# Design review: a minibinder against a ribonuclease HI family protein

The target was a ribonuclease HI family protein from Oscillatoriales.

Target sequence: MHVTIYSDGASRKNPGPAGAGAVLVDEEGNVLEELAKYLGIATNNQAEYQGAILGLEKALEMGVKRVKLRADSQLMIRQIRGEYRVKNPALKPLYDRVMMLLSRFEGYDPPEHIRREQNREADAQANRAIDEYERDRQEAS

Starting binder: LKRLLRRMRHYSPSLRFRLRQFVGAVLNRAMDRAGGGASDDEDEEEPLDESAPVSSEDFDELWRRFIASKPGNLSAAQQRRIYRAIRRELLQ

Predicted starting complex, target first:
Amino acid sequence: MHVTIYSDGASRKNPGPAGAGAVLVDEEGNVLEELAKYLGIATNNQAEYQGAILGLEKALEMGVKRVKLRADSQLMIRQIRGEYRVKNPALKPLYDRVMMLLSRFEGYDPPEHIRREQNREADAQANRAIDEYERDRQEAS
Amino acid sequence: LKRLLRRMRHYSPSLRFRLRQFVGAVLNRAMDRAGGGASDDEDEEEPLDESAPVSSEDFDELWRRFIASKPGNLSAAQQRRIYRAIRRELLQ
């Protein structure tokens, strides 16, 4: 089974309340999973990596054999592709996690940088995670 | 390095990509040892430096990890050929 993972991260202040989003799509274009995770306080780049991790972990859980990661973060995509340096100590463990997860698949295509309008569903999931957290917090107060 | 990856075009796209990631990991380690180290600053779009001084010890360590992940169903002979080609390119 081949799956395309659309991932995104959002942070309301960089750093600030942040969310990770991922959408898993099969070869026929069917949405298999829509994932959202509140991250607490994080930077935009940390949230982007967490979105990729969220999607990759779910794909492994589902028994997916081959993956392609798509995201609108050029920094993250080029770092994963081995083209850009990973210098920030906050990103290194996230980068290492992505590389370890990728190695567990039978294969993976080169991660692809896509335009933001092509990533709207993953973005919506990342923002949903933040919005739901903030709503729940206000209702509890 | 581009010429090396071009000579490997007949390998699967997945394997060629894993080889690029391996080279990236080696260069990243080399740049860290050359005094570039970790930074608390905002993340930067910094290309890897293909001329970074690569140690034989770091290269062999990372190569062992790479092969342990069983990339591309390579035979032992294929592994040795790729190892030598990349090592020659990255270690002066």

All structures and binding effects described here were predicted by computation, and none was measured.

## Round 1: E42D and A52V

Predicted binding improved after E42D and A52V. Binder loop residue E42 had made no steady contact, whereas the shorter D42 lay against target K87 and formed a salt bridge with it. Binder S39 lost its own contact with that lysine. Position 52 had no lasting contact as either alanine or valine, so the new charge pair was the likelier cause, though it was not tested alone. Both mutations were kept, and this design became the incumbent, the best so far.

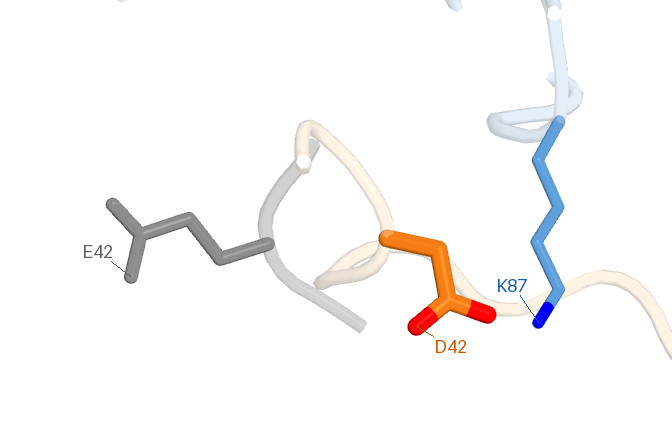
E42D beside target K87, with the old side chain in gray, the new one in orange and the target residue in blue. Dashes in these pictures mark polar contacts in a single prediction; the discussion ignores those that don't recur across predictions.

## Round 2: Q21H and E45A

Q21H with E45A made predicted binding far weaker. In the incumbent, Q21 on binder helix 2 hydrogen-bonded to target Y108 and the I80 backbone, and rested against M99. Binder loop residue E45 hydrogen-bonded to target Q74 and covered L75 and Y84. The variant could not be placed reliably on the target, leaving no new contacts to read. Histidine may have missed glutamine's bonding geometry, or alanine may have been too small for its patch. Both were dropped.

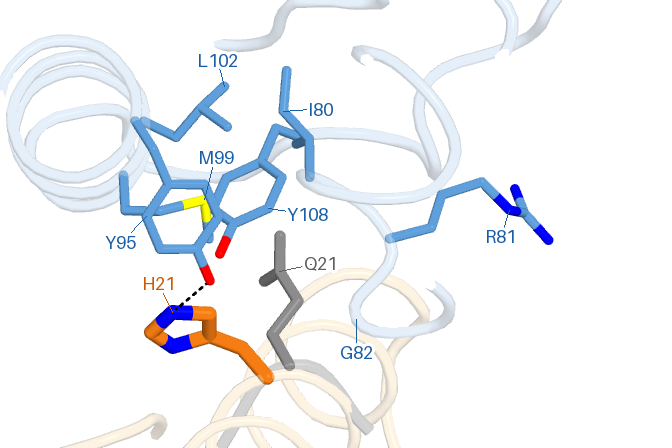
Q21H, with target residues including I80, R81, M99 and Y108.

## Round 3: A38D and E45M

Checked in silico, A38D with E45M looked like an upgrade. In the binder loop, M45 gave up the hydrogen bond to target Q74 but lay across Q74, L75 and Y84. A flexible nonpolar side chain plausibly suited that leucine and tyrosine better than a carboxylate did. Binder A38 had touched target P89, while D38 only grazed K87, and binder L48 lost contact with target G82. The two contributions could not be separated, and both mutations entered the incumbent.

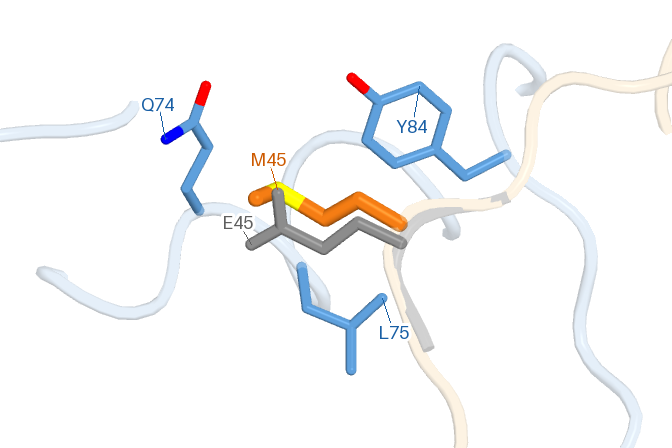
E45M, with target Q74, L75 and Y84.

## Round 4: F17W and G37E

The computed verdict on the F17W and G37E variant was an impaired binder. F17 on binder helix 2 had sat against target R81, Y108, P110 and P111. W17 kept all but Y108, and neighboring binder R18 moved its hydrogen bond from target Y108 to the F105 backbone, suggesting that the larger ring fitted awkwardly. In the binder loop, E37 lost glycine's faint contact with target R85 and K87. Either change could have been responsible, and neither was kept.

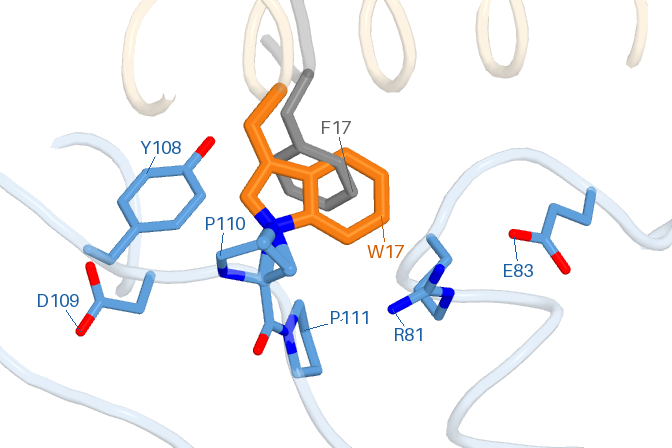
F17W, with target residues including R81, Y108, P110 and P111.

## Round 5: R18I and L48R

Modelled binding deteriorated sharply after R18I and L48R. R18 on binder helix 2 had leaned on target Y108 and hydrogen-bonded to it, a bond that an isoleucine side chain cannot make. Binder loop residue L48 had paired its backbone with target E83 and lain along E83, Y84 and R85, where an arginine might have been repelled by R85. These explanations remained conjecture because no trustworthy complex emerged. The incumbent stood.

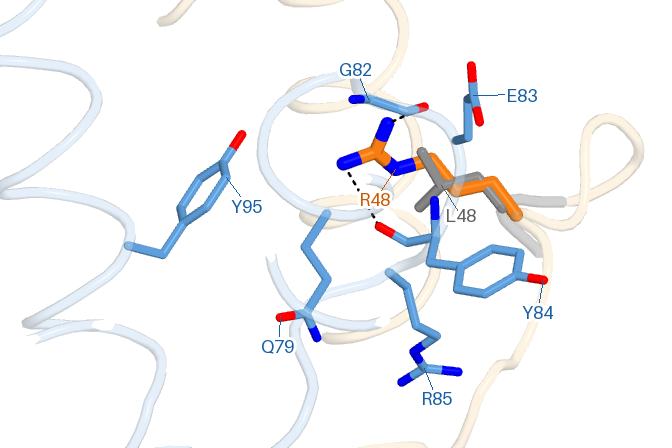
L48R, with target residues including G82, E83, Y84 and R85.

## Round 6: N28Q

N28Q made predicted binding weaker. N28 on binder helix 2 had hydrogen-bonded to the backbone of target V86. The longer Q28 preserved that bond and added contact with target R85 and V86, while binder E46 gained a salt bridge to target K87. Elsewhere, binder Q21 lost touch with target R81, as did binder S69 with target S103. This mixture did not clearly explain the decline. N28 stayed.

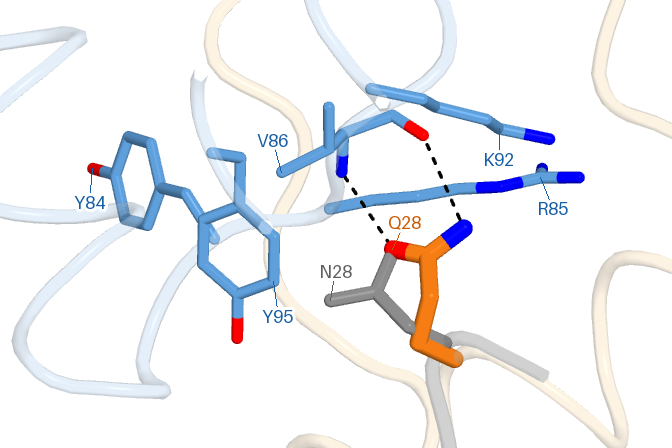
N28Q, with target Y84, R85, V86, K92 and Y95.

## Round 7: M31F

In silico, M31F looked like a wash. M31 on binder helix 2 had rested on target R85, and the phenylalanine met K87 instead. That target lysine also gained a backbone hydrogen bond with binder G37 and a salt bridge with binder E46, which lost its packing against R85. Gains at one basic residue appeared to offset losses at the other, and the incumbent kept M31.

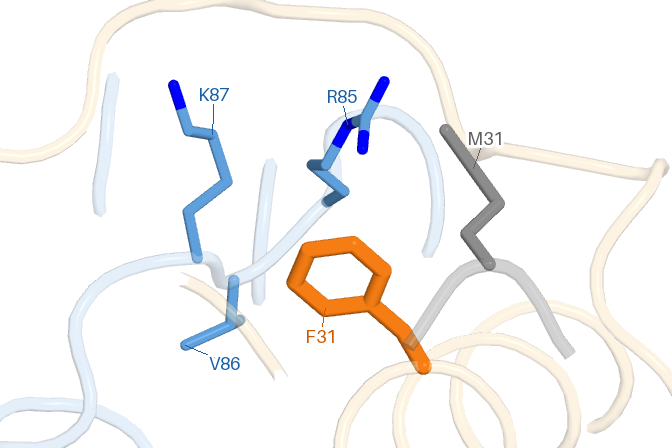
M31F, with target R85, V86 and K87.

## Round 8: G37D and E44W

For the G37D and E44W variant, the prediction was an impaired binder. Both positions lay in the binder loop. D37 lost glycine's light contact with target R85 and K87. E44 had only brushed target L75, and the much larger W44 merely brushed L75 and R85. Binder Q21 and S69 also lost contact with target R81 and S103, respectively. Together with round 4, this hinted that the loop benefited from glycine's flexibility at 37, although neither round isolated it. The pair was discarded.

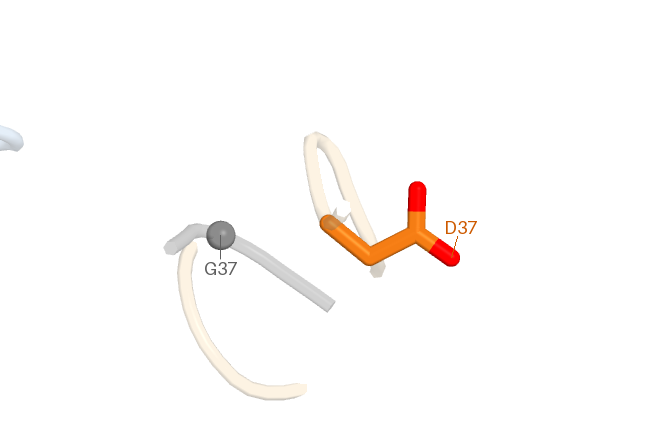
G37D, with the old binder laid onto the new pose and no target residue near enough to draw.

## Round 9: F17I

Predicted binding improved after F17I. On binder helix 2, isoleucine met the same target residues as phenylalanine had: R81, Y108, P110 and P111. Binder S14 regained the starting design's hydrogen bond to the target Y108 backbone, while binder R18 lost its bond to Y108 and binder S69 left target S103. The compact, branched side chain may have let the helix settle more favorably on this tyrosine and proline patch. The gain belonged to F17I alone, and it joined the incumbent.

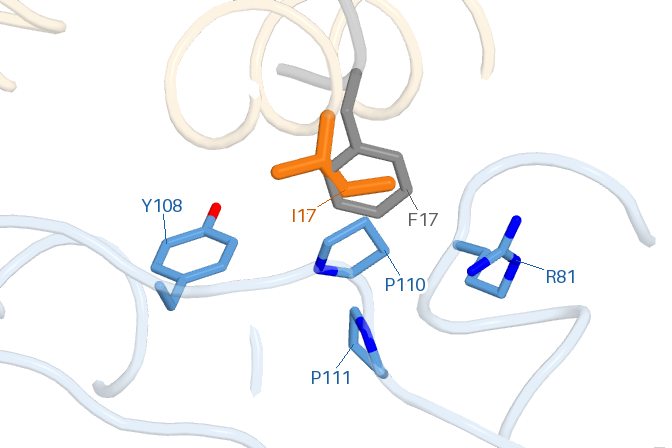
F17I, with target R81, Y108, P110 and P111.

## Round 10: L19I and N28Q

L19I with N28Q made no appreciable difference to predicted binding. Position 19 on binder helix 2 had no steady target contact before or after. Binder Q28 again held the hydrogen bond to the target V86 backbone and added packing against that residue. The penalty of round 6 did not recur, though the design now differed at both 17 and 19. Neither mutation was adopted.

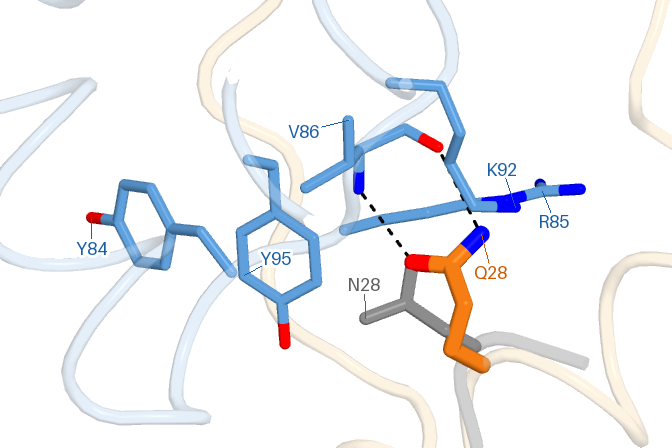
N28Q, shown among target Y84, R85, V86, K92 and Y95.

## Round 11: Q21L and S69Q

When modelled, Q21L with S69Q looked like a severe downgrade. Binder L21 retained only the contact with target M99, losing the hydrogen bonds to I80 and Y108 and the packing against R81 and Y108. Nearby, binder S14 lost its bond to target Y108, and binder I17 came away from target R81 and P111. On binder helix 3, Q69 gave up only a marginal contact with target S103. The likelier cause was therefore removal of the amide at 21, which seemed to anchor this stretch of helix 2. The incumbent was unchanged.

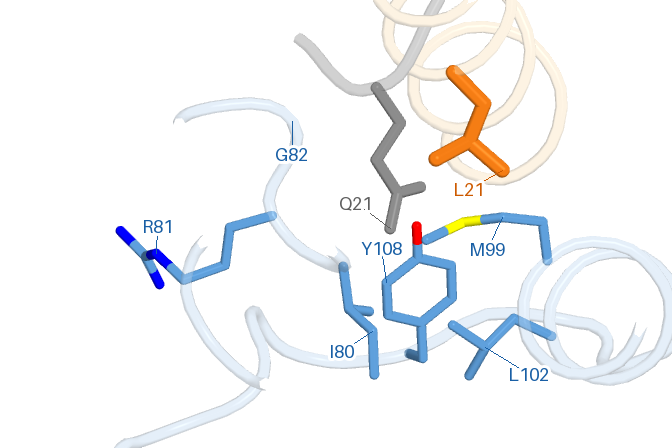
Q21L, with target residues including I80, R81, M99 and Y108.

## Round 12: N28Q

The computed verdict on N28Q alone, now in the I17 background, was an equivalent binder. Binder Q28 kept the bond to the target V86 backbone and added contact with V86, while binder D43 lost packing against target N45. L19I had thus not been needed for glutamine to be tolerated. Either amide could reach the backbone, but the longer one had shown no advantage in any background, so N28 remained.

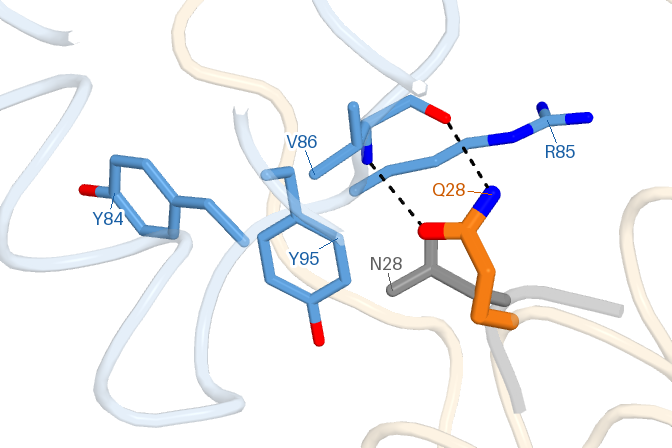
N28Q, with target Y84, R85, V86 and Y95.

## Round 13: N28L and D38V

Predicted binding deteriorated greatly after N28L and D38V. No dependable bound arrangement was found, so only the old contacts offered clues. Leucine at binder position 28 lacked the amide that had bonded to the target V86 backbone, and valine at 38 removed a negative charge lying lightly against target K87. The lost hydrogen bond seemed the more probable cause, but the pairing left that unproven. Both were rejected.

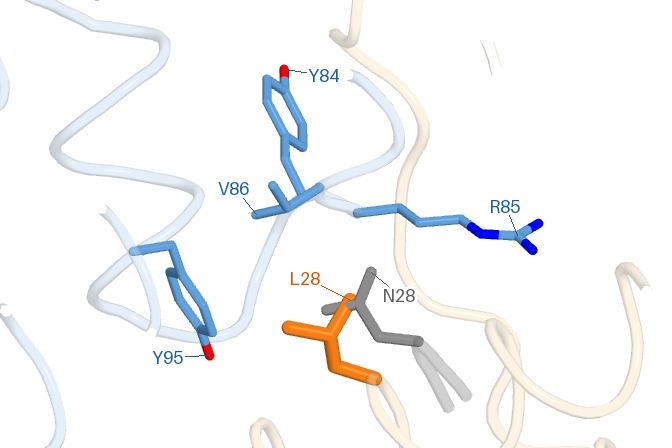
N28L, with target Y84, R85, V86 and Y95.

## Round 14: R20H and L48N

R20H with L48N made modelled binding much weaker. R20 on binder helix 2 had formed a salt bridge with target E83, despite lying against the like-charged R81. H20 touched E83 without the bridge. In the binder loop, N48 kept the backbone pairing with target E83 and added a bond to the G82 backbone, but lost leucine's packing along G82 to R85. Binder D43 also lost its hydrogen bond to target N88. New polar contacts apparently did not replace the lost charge pair and nonpolar cover, and the incumbent stood.

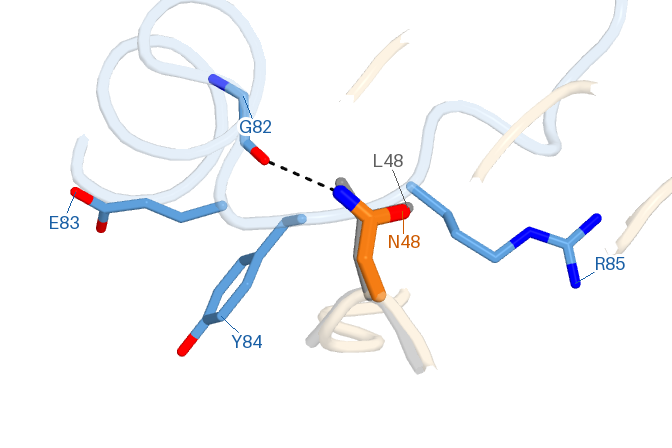
L48N, with target G82, E83, Y84 and R85.

## Round 15: A85L

Checked computationally, A85L looked neutral. Position 85 on binder helix 4 made no steady target contact with either side chain, which fitted the outcome. Binder R20 picked up a hydrogen bond to the target G82 backbone without evident benefit. The mutation was not carried forward.

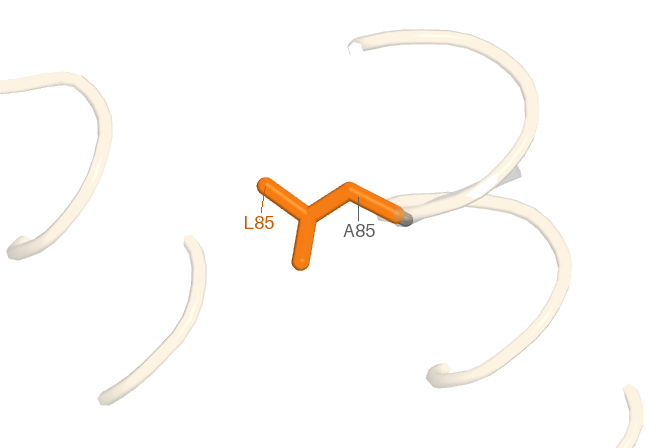
A85L, with no target residue close enough to be shown.

## Round 16: D40Q and E46D

The predicted verdict on the D40Q and E46D variant was a badly impaired binder. In the binder loop, D46 kept the backbone hydrogen bond and packing with target R85 but lost the salt bridge, presumably because aspartate's reach was shorter. Binder Q40 lost a glancing contact with target N88 and P89, and binder I17 slipped off target P111. Removing the charge at 40 may also have mattered, so the blame could not be assigned to E46D alone. Neither was kept.

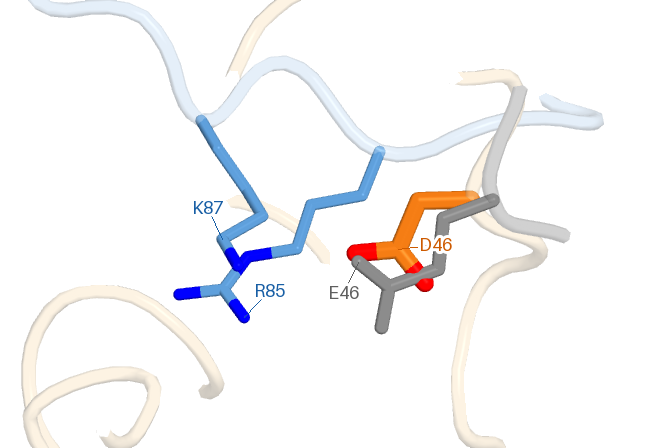
E46D, with target R85 and K87.

## Round 17: R20K and Q21W

Computed binding deteriorated after R20K and Q21W. The binder shifted on the target. Its W21 lay against target Y95, D96, M99 and M100 and hydrogen-bonded to D96, in place of glutamine's bonds to I80 and Y108. Binder K20 touched target G82 and bonded to Y108 but made no salt bridge with E83. Binder S14 lost its bond to target Y108, and binder I17 left target R81 and P110. The indole's alternative contacts may explain why this decline was milder than those in rounds 2 and 11. The incumbent was retained.

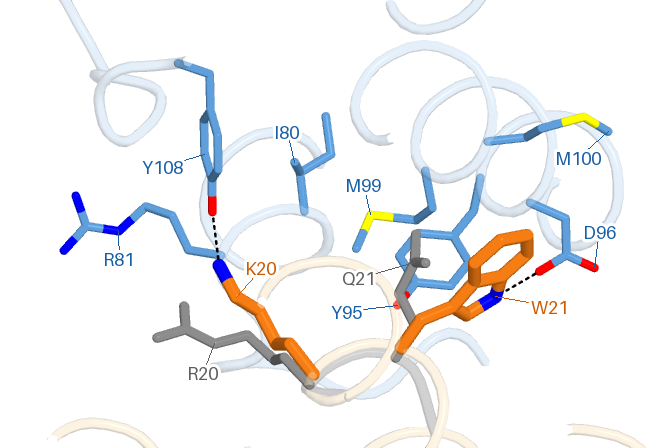
Q21W and R20K, with the old binder laid onto the new pose and target residues including I80, Y95, D96, M99 and Y108.

## The final design

The best design was the incumbent from round 9, carrying F17I, A38D, E42D, E45M and A52V. It was predicted to bind far better than the start, and its interface was modelled with confidence.

Final binder: LKRLLRRMRHYSPSLRIRLRQFVGAVLNRAMDRAGGGDSDDDDEMEPLDESVPVSSEDFDELWRRFIASKPGNLSAAQQRRIYRAIRRELLQ

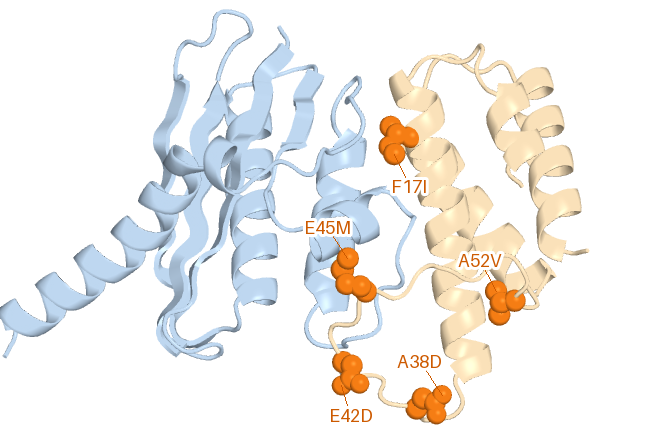
The final complex, with the target in pale blue, the binder in pale orange and side chains that differ from the start as orange spheres.

## What the predictions favored

The predictions favored a binder that held the target's I80 to N88 stretch and its Y108 patch using helix 2 and an acidic loop. On the helix, isoleucine at 17 did better than phenylalanine against target R81, Y108, P110 and P111, the only gain traced to a single mutation. Paired mutations pointed to glutamine at 21 for bonding to target I80 and Y108, and to arginine at 20 for target E83. Position 28 appeared to need an amide for the target V86 backbone, with asparagine the safer choice, while 31 accepted methionine or phenylalanine. Binder S14 and R18 supported the Y108 patch, and binder D32 bridged to target R85 and K92, though none of these was varied alone.

In the binder loop, the favored pattern was methionine at 45 over target Q74, L75 and Y84, leucine at 48 along target G82 to R85, and glutamate at 46 to reach target R85. The backbones of 46 and 48 paired with the target's, and binder D43, never mutated, bonded to target N45 and N88. D38, D42 and V52 arrived in improving pairs but were not among the final design's main contacts.

With the caveat that each was tried alongside another mutation, the predictions argued against removing the amides at 21 and 28, replacing R18 or R20, shortening 45 to alanine or 46 to aspartate, making 48 polar or charged, putting tryptophan at 17, or exchanging G37 for an acidic residue.